An antibody Fv against a cellobiose-specific PTS IIB component

The starting design was an antibody Fv modelled against the cellobiose-specific IIB component of a Clostridiaceae phosphotransferase system (PTS). All structures and binding changes described here were computed, and none was measured in the lab.

Target sequence: MINIVLFCSTGLSTTLLVKKMEQAAKKKDLMIQVASYPESAMKKYIKEADVVLVGPQVRHALLEIKEVCDAHKVPLEAISTRDYGSMDGEKILSQALRLFSLHHPVEVSEDLQ

Starting design: VH: EVQLVQSGAEVKKPGESLKISCKGSGYDSTLRAIGWVRQMPGKGLEWMGIIYIYIGIKRYSPSFQGQVTISADKSITTAYLQWSSLKASDTAMYYCARASYSYGGAYEYWGQGTLVTVSS VL: DIVMTQTPLSSPVTLGQPASISCRSSQSLLSIIGENLLSWLQQRPGQPPRLLIYKASNRASGVPDRFSGSGAGTDFTLKISRVEAEDVGVYYCMQSVNLIFTFGGGTKVEIK

In silico complex, binder last:
Amino acid sequence: MINIVLFCSTGLSTTLLVKKMEQAAKKKDLMIQVASYPESAMKKYIKEADVVLVGPQVRHALLEIKEVCDAHKVPLEAISTRDYGSMDGEKILSQALRLFSLHHPVEVSEDLQ
Amino acid sequence: EVQLVQSGAEVKKPGESLKISCKGSGYDSTLRAIGWVRQMPGKGLEWMGIIYIYIGIKRYSPSFQGQVTISADKSITTAYLQWSSLKASDTAMYYCARASYSYGGAYEYWGQGTLVTVSS
Amino acid sequence: DIVMTQTPLSSPVTLGQPASISCRSSQSLLSIIGENLLSWLQQRPGQPPRLLIYKASNRASGVPDRFSGSGAGTDFTLKISRVEAEDVGVYYCMQSVNLIFTFGGGTKVEIK
């Protein structure tokens, strides 16, 4: 499983975003799991992550989160205010997967005939 | 019903190349995530690696990294396992299996196996 | 890599009696969403493996209810409540919590 960890503000918006990302993954049968945690738990949950995304409300802690991510070689990216505000689970899931692919170079040869 | 159909048994000599296949068929022929598993004669299952078709990523067991190549052709719903230079120790049964998101990555569907015999 | 250790290596069982197989992992198999990503496979003689149990305790489609899985974290158990002749074979545990999957060494169930 690919482990996607979000550091966002707590509440119903974050819960809904996680649910929409899970629904998008299930629809496409993607081998991923998504969970959101408070930034105060970053040292625990970054260790378990393959990718970290950071919500707009947590952006001021981005440097601290990046330091912990770099120590564990975990890729990190901020979610845009637009994508978070629209709860676009498919787009944010695609962002996470693109970020993951950049840090785990694609080894798949597309055999074109 | 979902089926994974593997290519037929192979008899090879050391140093030869080989590419075996795993084709998805049935009402849900998509490959999604295909793992390859070795079983040497009288031995247990060894996980060789996996290809995540949708995101284009593959991972190998450390024991098989650099020893084999896993690939896929989505247009014909086929995954491949390939050796550039076979050794006698590659003599084994090789299975492909499809991982399922709903089952937490468990291998829900298995191919029938491809027996590879490498002898001089 | 997560090391998966199965015990016993062989389990001879009288027909109709229970069998119990243990799987221990070197690391927790609890995922970031709180699921135990441990599965059990059955391989009958001369056949490919077959999924029995996923997520530690859920039976796959078509698996008889005499098969049950339990455990969490690092310690897992497969039980066969009443062994039948068709249950002869080798049973494997597998983890899928990480990108690299690993199998246990297998447990042979046989009728004595």
């Amino acid at each position: 499983m690919i482990n996607i960890v979000l550091f966002c503000s707590t509440g119903l918006s974050t819960t809904l975003l996680v649910k929409k990302m899970e629904q998008a993954a299930k629809k496409k049968d993607l081998m991923i799991q998504v969970a959101s945690y408070p930034e105060s738990a970053m040292k625990k949950y970054i260790k378990e992550a393959d990718v970290v995304l950071v919500g707009p409300q947590v952006r001021h802690a981005l440097l601290e989160i990046k330091e912990v991510c770099d120590a564990h070689k975990v890729p990190l990216e901020a979610i845009s205010t637009r994508d978070y505000g629209s709860m676009d689970g498919e787009k944010i899931l695609s962002q996470a997967l693109r970020l993951f692919s950049l840090h785990h170079p694609v080894e798949v040869s597309e055999d074109l005939q | 019903e979902v089926q994974l159909v593997q290519s037929g048994a192979e008899v090879k000599k050391p140093g030869e190349s080989l590419k075996i296949s795993c084709k998805g068929s049935g009402y849900d022929s998509t490959l999604r995530a295909i793992g390859w598993v070795r079983q040497m004669p009288g031995k247990g299952l060894e996980w060789m690696g996996i290809i995540y078709i949708y995101i284009g990523i593959k991972r190998y067991s450390p024991s098989f990294q650099g020893q084999v190549t896993i690939s896929a052709d989505k247009s014909i719903t086929t995954a491949y396992l390939q050796w550039s230079s076979l050794k006698a120790s590659d003599t084994a049964m090789y299975y492909c299996a499809r991982a399922s998101y709903s089952y937490g990555g468990a291998y829900e569907y298995w191919g029938q196996g491809t027996l590879v015999t490498v002898s001089s | 890599d997560i090391v998966m250790t199965q015990t016993p290596l062989s389990s001879p069982v009288t027909l109709g009696q229970p069998a119990s197989i243990s799987c221990r992992s070197s690391q927790s198999l609890l995922s970031i969403i709180g699921e135990n990503l441990l599965s059990w496979l059955q391989q009958r003689p001369g056949q490919p493996p077959r999924l029995l149990i996923y997520k530690a305790s859920n039976r796959a489609s078509g698996v008889p209810d005499r098969f049950s899985g339990s455990g969490a974290g690092t310690d897992f158990t497969l039980k066969i409540s009443r062994v039948e002749a068709e249950d002869v074979g080798v049973y494997y545990c597998m983890q899928s919590v990480n990108l690299i999957f690993t199998f246990g060494g297998g447990t042979k169930v046989e009728i004595k």

Numbering is sequential along each chain, and binder residues are labelled heavy or light. The light chain sat over the target's N-terminus and neighbouring strands. Light Ser96 and Asn98 made main-chain hydrogen bonds with target Met1, light Ser31 and Glu35 hydrogen-bonded to target Gln33, and light Ile32 lay across the strands. Heavy Arg32, Tyr52, Ala99 and Tyr101 gathered around the target's Asp29–Met31 loop, with the arginine forming a salt bridge to the aspartate. Heavy Ile55 and Ile57 rested on the target helix carrying Leu97 and Phe100.

When heavy Tyr101Leu was introduced in the first step, predicted binding improved. This CDR-H3 tyrosine had lain against target Met1, Lys26, Asp29 and Leu30. Leucine kept those neighbours and added Met31, although a backbone hydrogen bond to Asp29 dropped out of this model. A branched aliphatic side chain probably fitted the methionines and leucine better than a broad, polar-tipped ring. The variant became the running best.

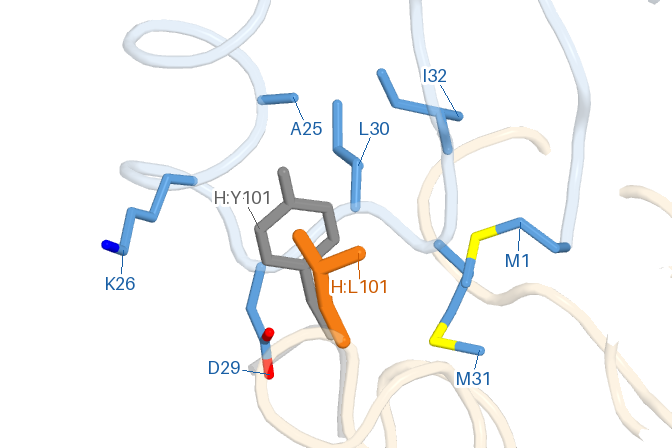
Heavy Tyr101Leu beside target Met1, Lys26 and Asp29–Met31, with the old side chain gray, the new one orange and target residues blue. Only one of the repeated predictions is pictured each time, with dashes for its possible hydrogen bonds; the discussion ignores those that don't recur across predictions.

The next step combined heavy Arg32Tyr/light Ile33Thr, which on this prediction would make binding weaker. In CDR-H1, tyrosine gave up the salt bridge and only grazed target Asp29. In CDR-L1, threonine stayed against target Gln33 and hydrogen-bonded to it, but light Glu35 lost its own bond to that residue, and heavy Leu101 came off target Met1. The missing charge pair was a plausible cause, though neither mutation was tried alone. Both were dropped.

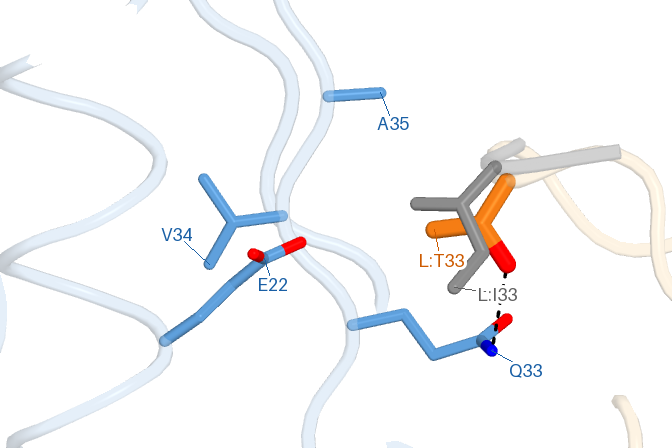
Light Ile33Thr with target Glu22, Gln33, Val34 and Ala35.

Under heavy Ile57Leu/Gly104Ile, the computed affinity fell sharply. The CDR-H2 isoleucine had leaned on target Phe100, and the CDR-H3 glycine had just brushed target Met1. The mutant could not be placed reliably, so there were no new contacts to read. A bulky residue replacing glycine may have crowded or distorted the loop, but its effect could not be separated from the leucine's, and the pair was set aside.

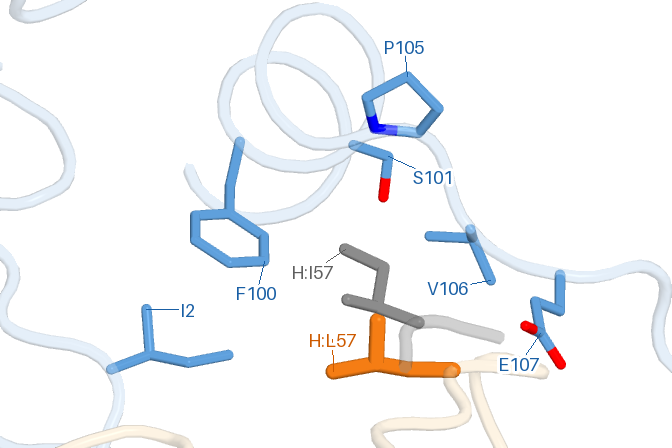
Heavy Ile57Leu with target Phe100, Ser101 and Val106.

The binder was then changed by light Asn98Thr, and a predicted gain in binding followed. Both residues made the same main-chain hydrogen bond from CDR-L3 to target Met1, so the contacts did not explain the gain. The β-branched threonine may have steadied the loop. It joined heavy Leu101 in the running best.

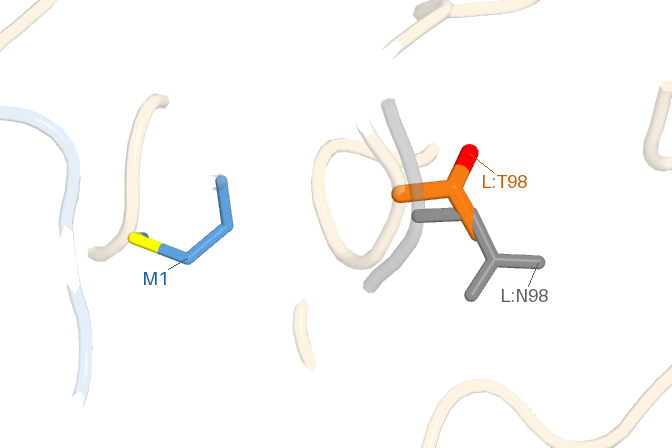
Light Asn98Thr beside target Met1.

Per the model, binding after heavy Ile57Arg moved downward relative to the running best. Arginine left target Phe100 to lie against Ser101 and Val106, hydrogen-bonding to the serine, while light Phe101 picked up target Met31. These additions apparently did not repay putting a long, charged side chain on a largely nonpolar patch. Isoleucine was retained.

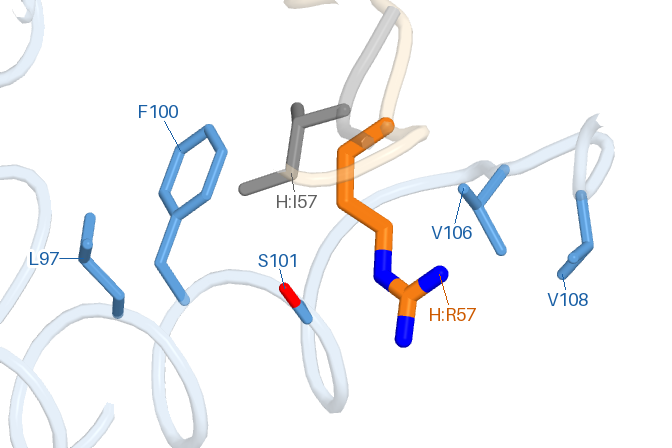
Heavy Ile57Arg among target Leu97, Phe100, Ser101 and Val106.

The heavy Ile53Leu variant's predicted engagement with the target remained steady. Neither isomer made a lasting target contact from this CDR-H2 position. Neighbouring heavy Tyr54 gained a hydrogen bond to target Lys28 without evident benefit, and the running best stood.

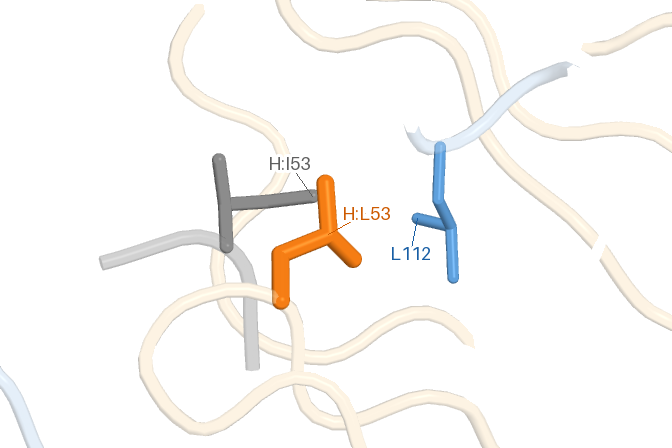
Heavy Ile53Leu with target Leu112.

Introducing light Glu35Gln left modelled binding essentially unchanged. The amide hydrogen-bonded to target Gln33 as the carboxylate had, suggesting that this CDR-L1 contact did not depend on charge. A backbone hydrogen bond also appeared between heavy Ala72 and target Ser109. The mutation was not carried forward.

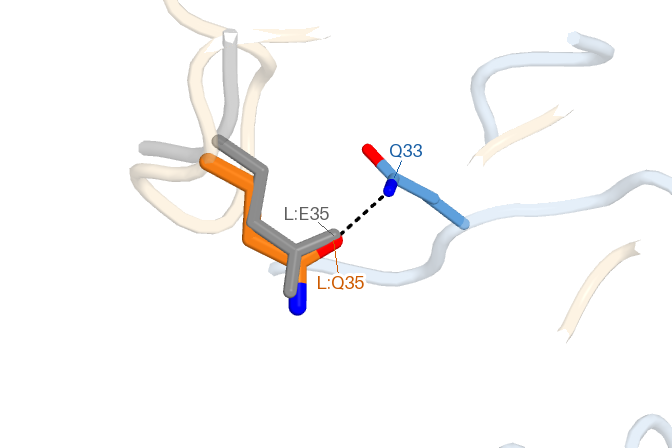
Light Glu35Gln beside target Gln33.

On the next prediction, heavy Arg59His would make binding no different. The CDR-H2 arginine had only skimmed target Phe100 and His104. Histidine settled against target Val106, and heavy Lys58 paired its backbone with that of target Glu107. The added contacts brought no net advantage, so arginine stayed.

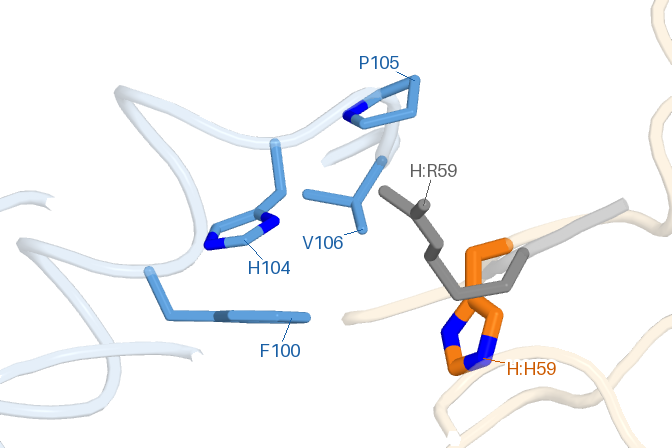
Heavy Arg59His with target Phe100, His104, Pro105 and Val106.

With heavy Tyr54Arg, the expected affinity moved downward. Tyrosine had made only glancing contact with target Lys28, whereas arginine lay along Lys28 and Leu30 and hydrogen-bonded to the lysine's backbone. Elsewhere, however, heavy Ile55 lost target Leu97, heavy Leu101 lost target Asp29, and light Leu37 lost target Met1. The local gain seemed to come at the expense of the wider fit, and a positive charge beside lysine may not have helped. The mutation was discarded.

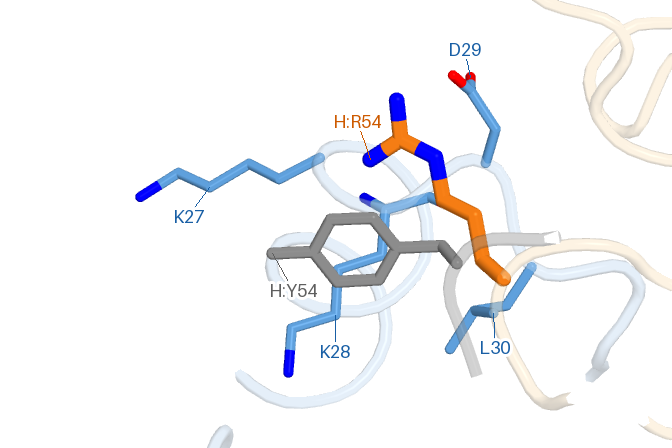
Heavy Tyr54Arg beside target Lys27, Lys28, Asp29 and Leu30.

The following step made the change light Ile32Trp, and predicted binding was severely impaired. Isoleucine had covered target Asn3, Val5 and Gln33–Ala35, with a backbone hydrogen bond to Tyr37. With tryptophan, no dependable binding arrangement emerged. The indole was probably too large for this close fit against the strands, and isoleucine was kept.

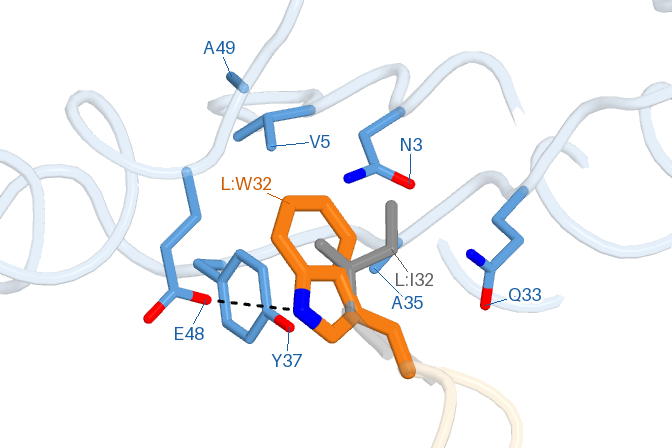
Light Ile32Trp with target Asn3, Val5, Gln33, Ala35 and Tyr37.

After light Ser96Tyr, modelled binding dropped far below the running best. Serine's main-chain hydrogen bond with target Met1 disappeared, and tyrosine scarcely reached that residue. Heavy Leu101 also lost target Met1 and Met31, and light Ile32 lost target Val5. Even a backbone contact can depend on side-chain size, and here the ring likely disturbed the seating of the target's N-terminus. Serine stayed.

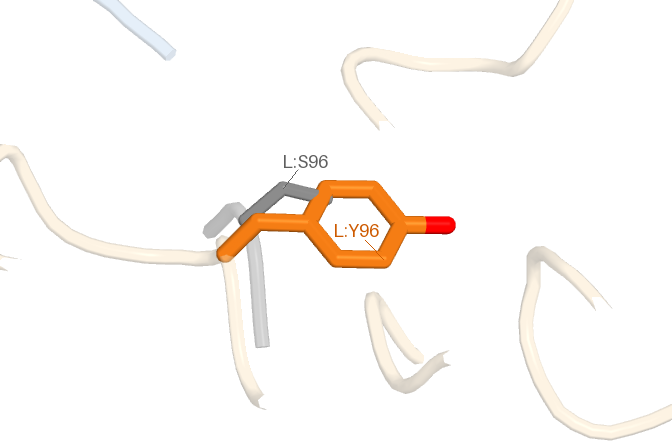
Light Ser96Tyr, with no target residue near enough to be drawn.

The heavy Ile51Val variant was predicted to engage the target about as well as before. Neither side chain held a persistent target contact from the start of CDR-H2, consistent with the small trim mattering little. It was not adopted.

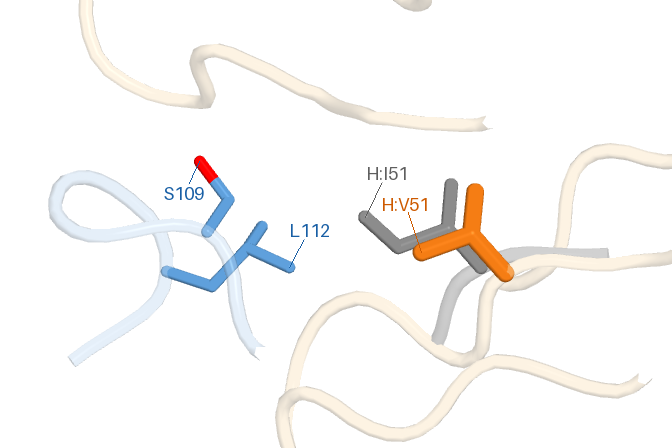
Heavy Ile51Val with target Ser109 and Leu112.

When heavy Tyr52Met/Arg59Asn went into the running best, computed binding improved. Methionine reached target Leu30 as well as Met31, where tyrosine had engaged only the latter, and asparagine exchanged arginine's marginal contacts for packing against target Val106. Heavy Ala33 now met target Met31, while target Glu107 gained a main-chain bond with heavy Lys58 and contact with heavy Tyr60. Light Leu99 let go of target Asp50. This step alone could not apportion the credit, and both mutations were carried forward.

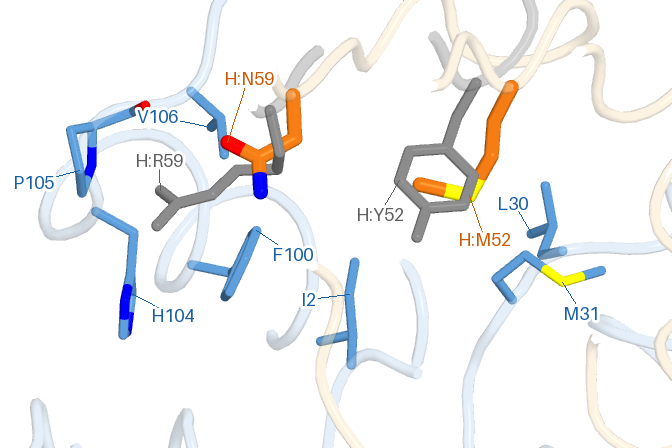
Heavy Tyr52Met/Arg59Asn with target Leu30, Met31, Phe100, His104 and Val106.

Heavy Ile53Val, by the model's estimate, would make no difference to binding. A faint contact with target Leu112 gave way to a similarly faint one with Asp111. As with leucine earlier, the position seemed indifferent to which aliphatic residue it held, and isoleucine remained.

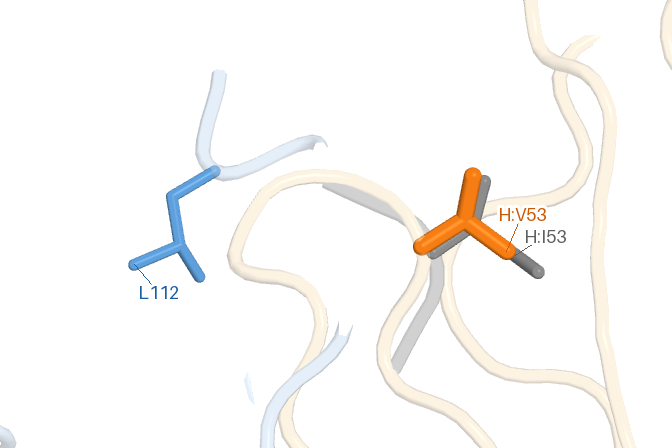
Heavy Ile53Val with target Leu112.

Under the reversion heavy Met52Tyr, predicted affinity declined. Tyrosine kept target Met31 but lost Leu30. Light Leu99 regained target Asp50, yet CDR-H2 loosened: heavy Ile51 left target Leu112, heavy Tyr54 left target Lys28, and heavy Gly56 lost its main-chain bond with target Ser109. Because heavy Asn59 was still present, this isolated a contribution from methionine, whose flexibility probably let the loop sit closer. Methionine was kept.

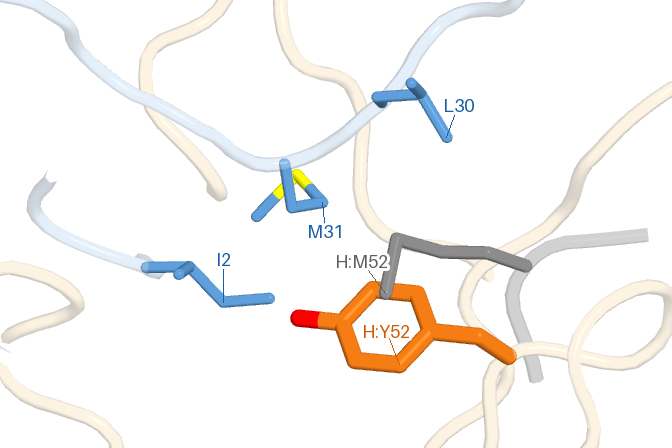
Heavy Met52Tyr beside target Ile2, Leu30 and Met31.

The binder was next altered by heavy Gly105Tyr, and a large predicted loss of binding followed. This CDR-H3 glycine had lain just within reach of target Met1 and Met31, and the mutant gave no trustworthy placement on the target. Presumably the loop lacked room for a ring or needed glycine's backbone freedom. The mutation was dropped.

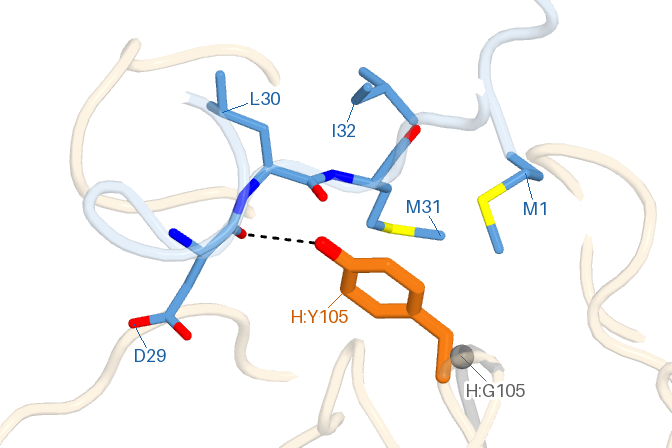
Heavy Gly105Tyr with target Met1, Asp29, Leu30 and Met31.

The best design of the series carried heavy Tyr52Met/Arg59Asn/Tyr101Leu and light Asn98Thr. It ranked far above the start in predicted binding, and its interface was modelled with confidence.

Final design: VH: EVQLVQSGAEVKKPGESLKISCKGSGYDSTLRAIGWVRQMPGKGLEWMGIIMIYIGIKNYSPSFQGQVTISADKSITTAYLQWSSLKASDTAMYYCARASLSYGGAYEYWGQGTLVTVSS VL: DIVMTQTPLSSPVTLGQPASISCRSSQSLLSIIGENLLSWLQQRPGQPPRLLIYKASNRASGVPDRFSGSGAGTDFTLKISRVEAEDVGVYYCMQSVTLIFTFGGGTKVEIK

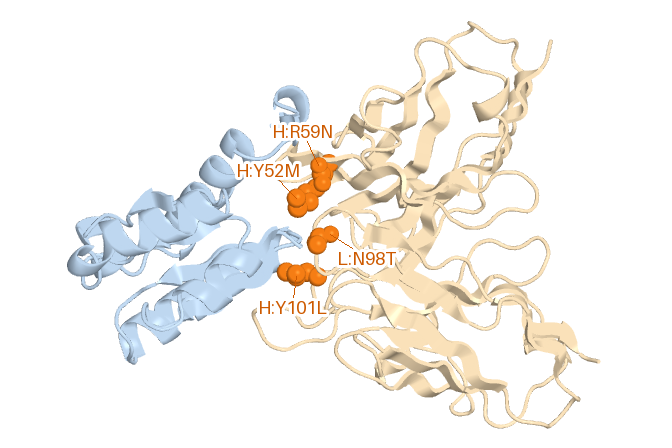
The whole final complex, with the target pale blue, the binder pale orange and the side chains that differ from the start as orange spheres.

Taken together, the predictions favored aliphatic or flexible nonpolar side chains around target Met1, Leu30 and Met31, with leucine at heavy 101 and methionine at heavy 52 each outranking tyrosine. They favored holding target Met1 through the CDR-L3 backbone, with a small serine at light 96 and threonine at light 98, and covering the target's strands with a compact isoleucine at light 32. Heavy 57 did better as isoleucine than as arginine. The best design also had hydrogen-bond partners for target Gln33, the heavy Arg32 salt bridge to target Asp29, and heavy Asn59 against target Val106, though their separate worth was not established. Conservative swaps at heavy 51, heavy 53 and light 35 changed little. The models argued against arginine at heavy 54 and, most strongly, against bulk at light 32, light 96, heavy 105 and possibly heavy 104.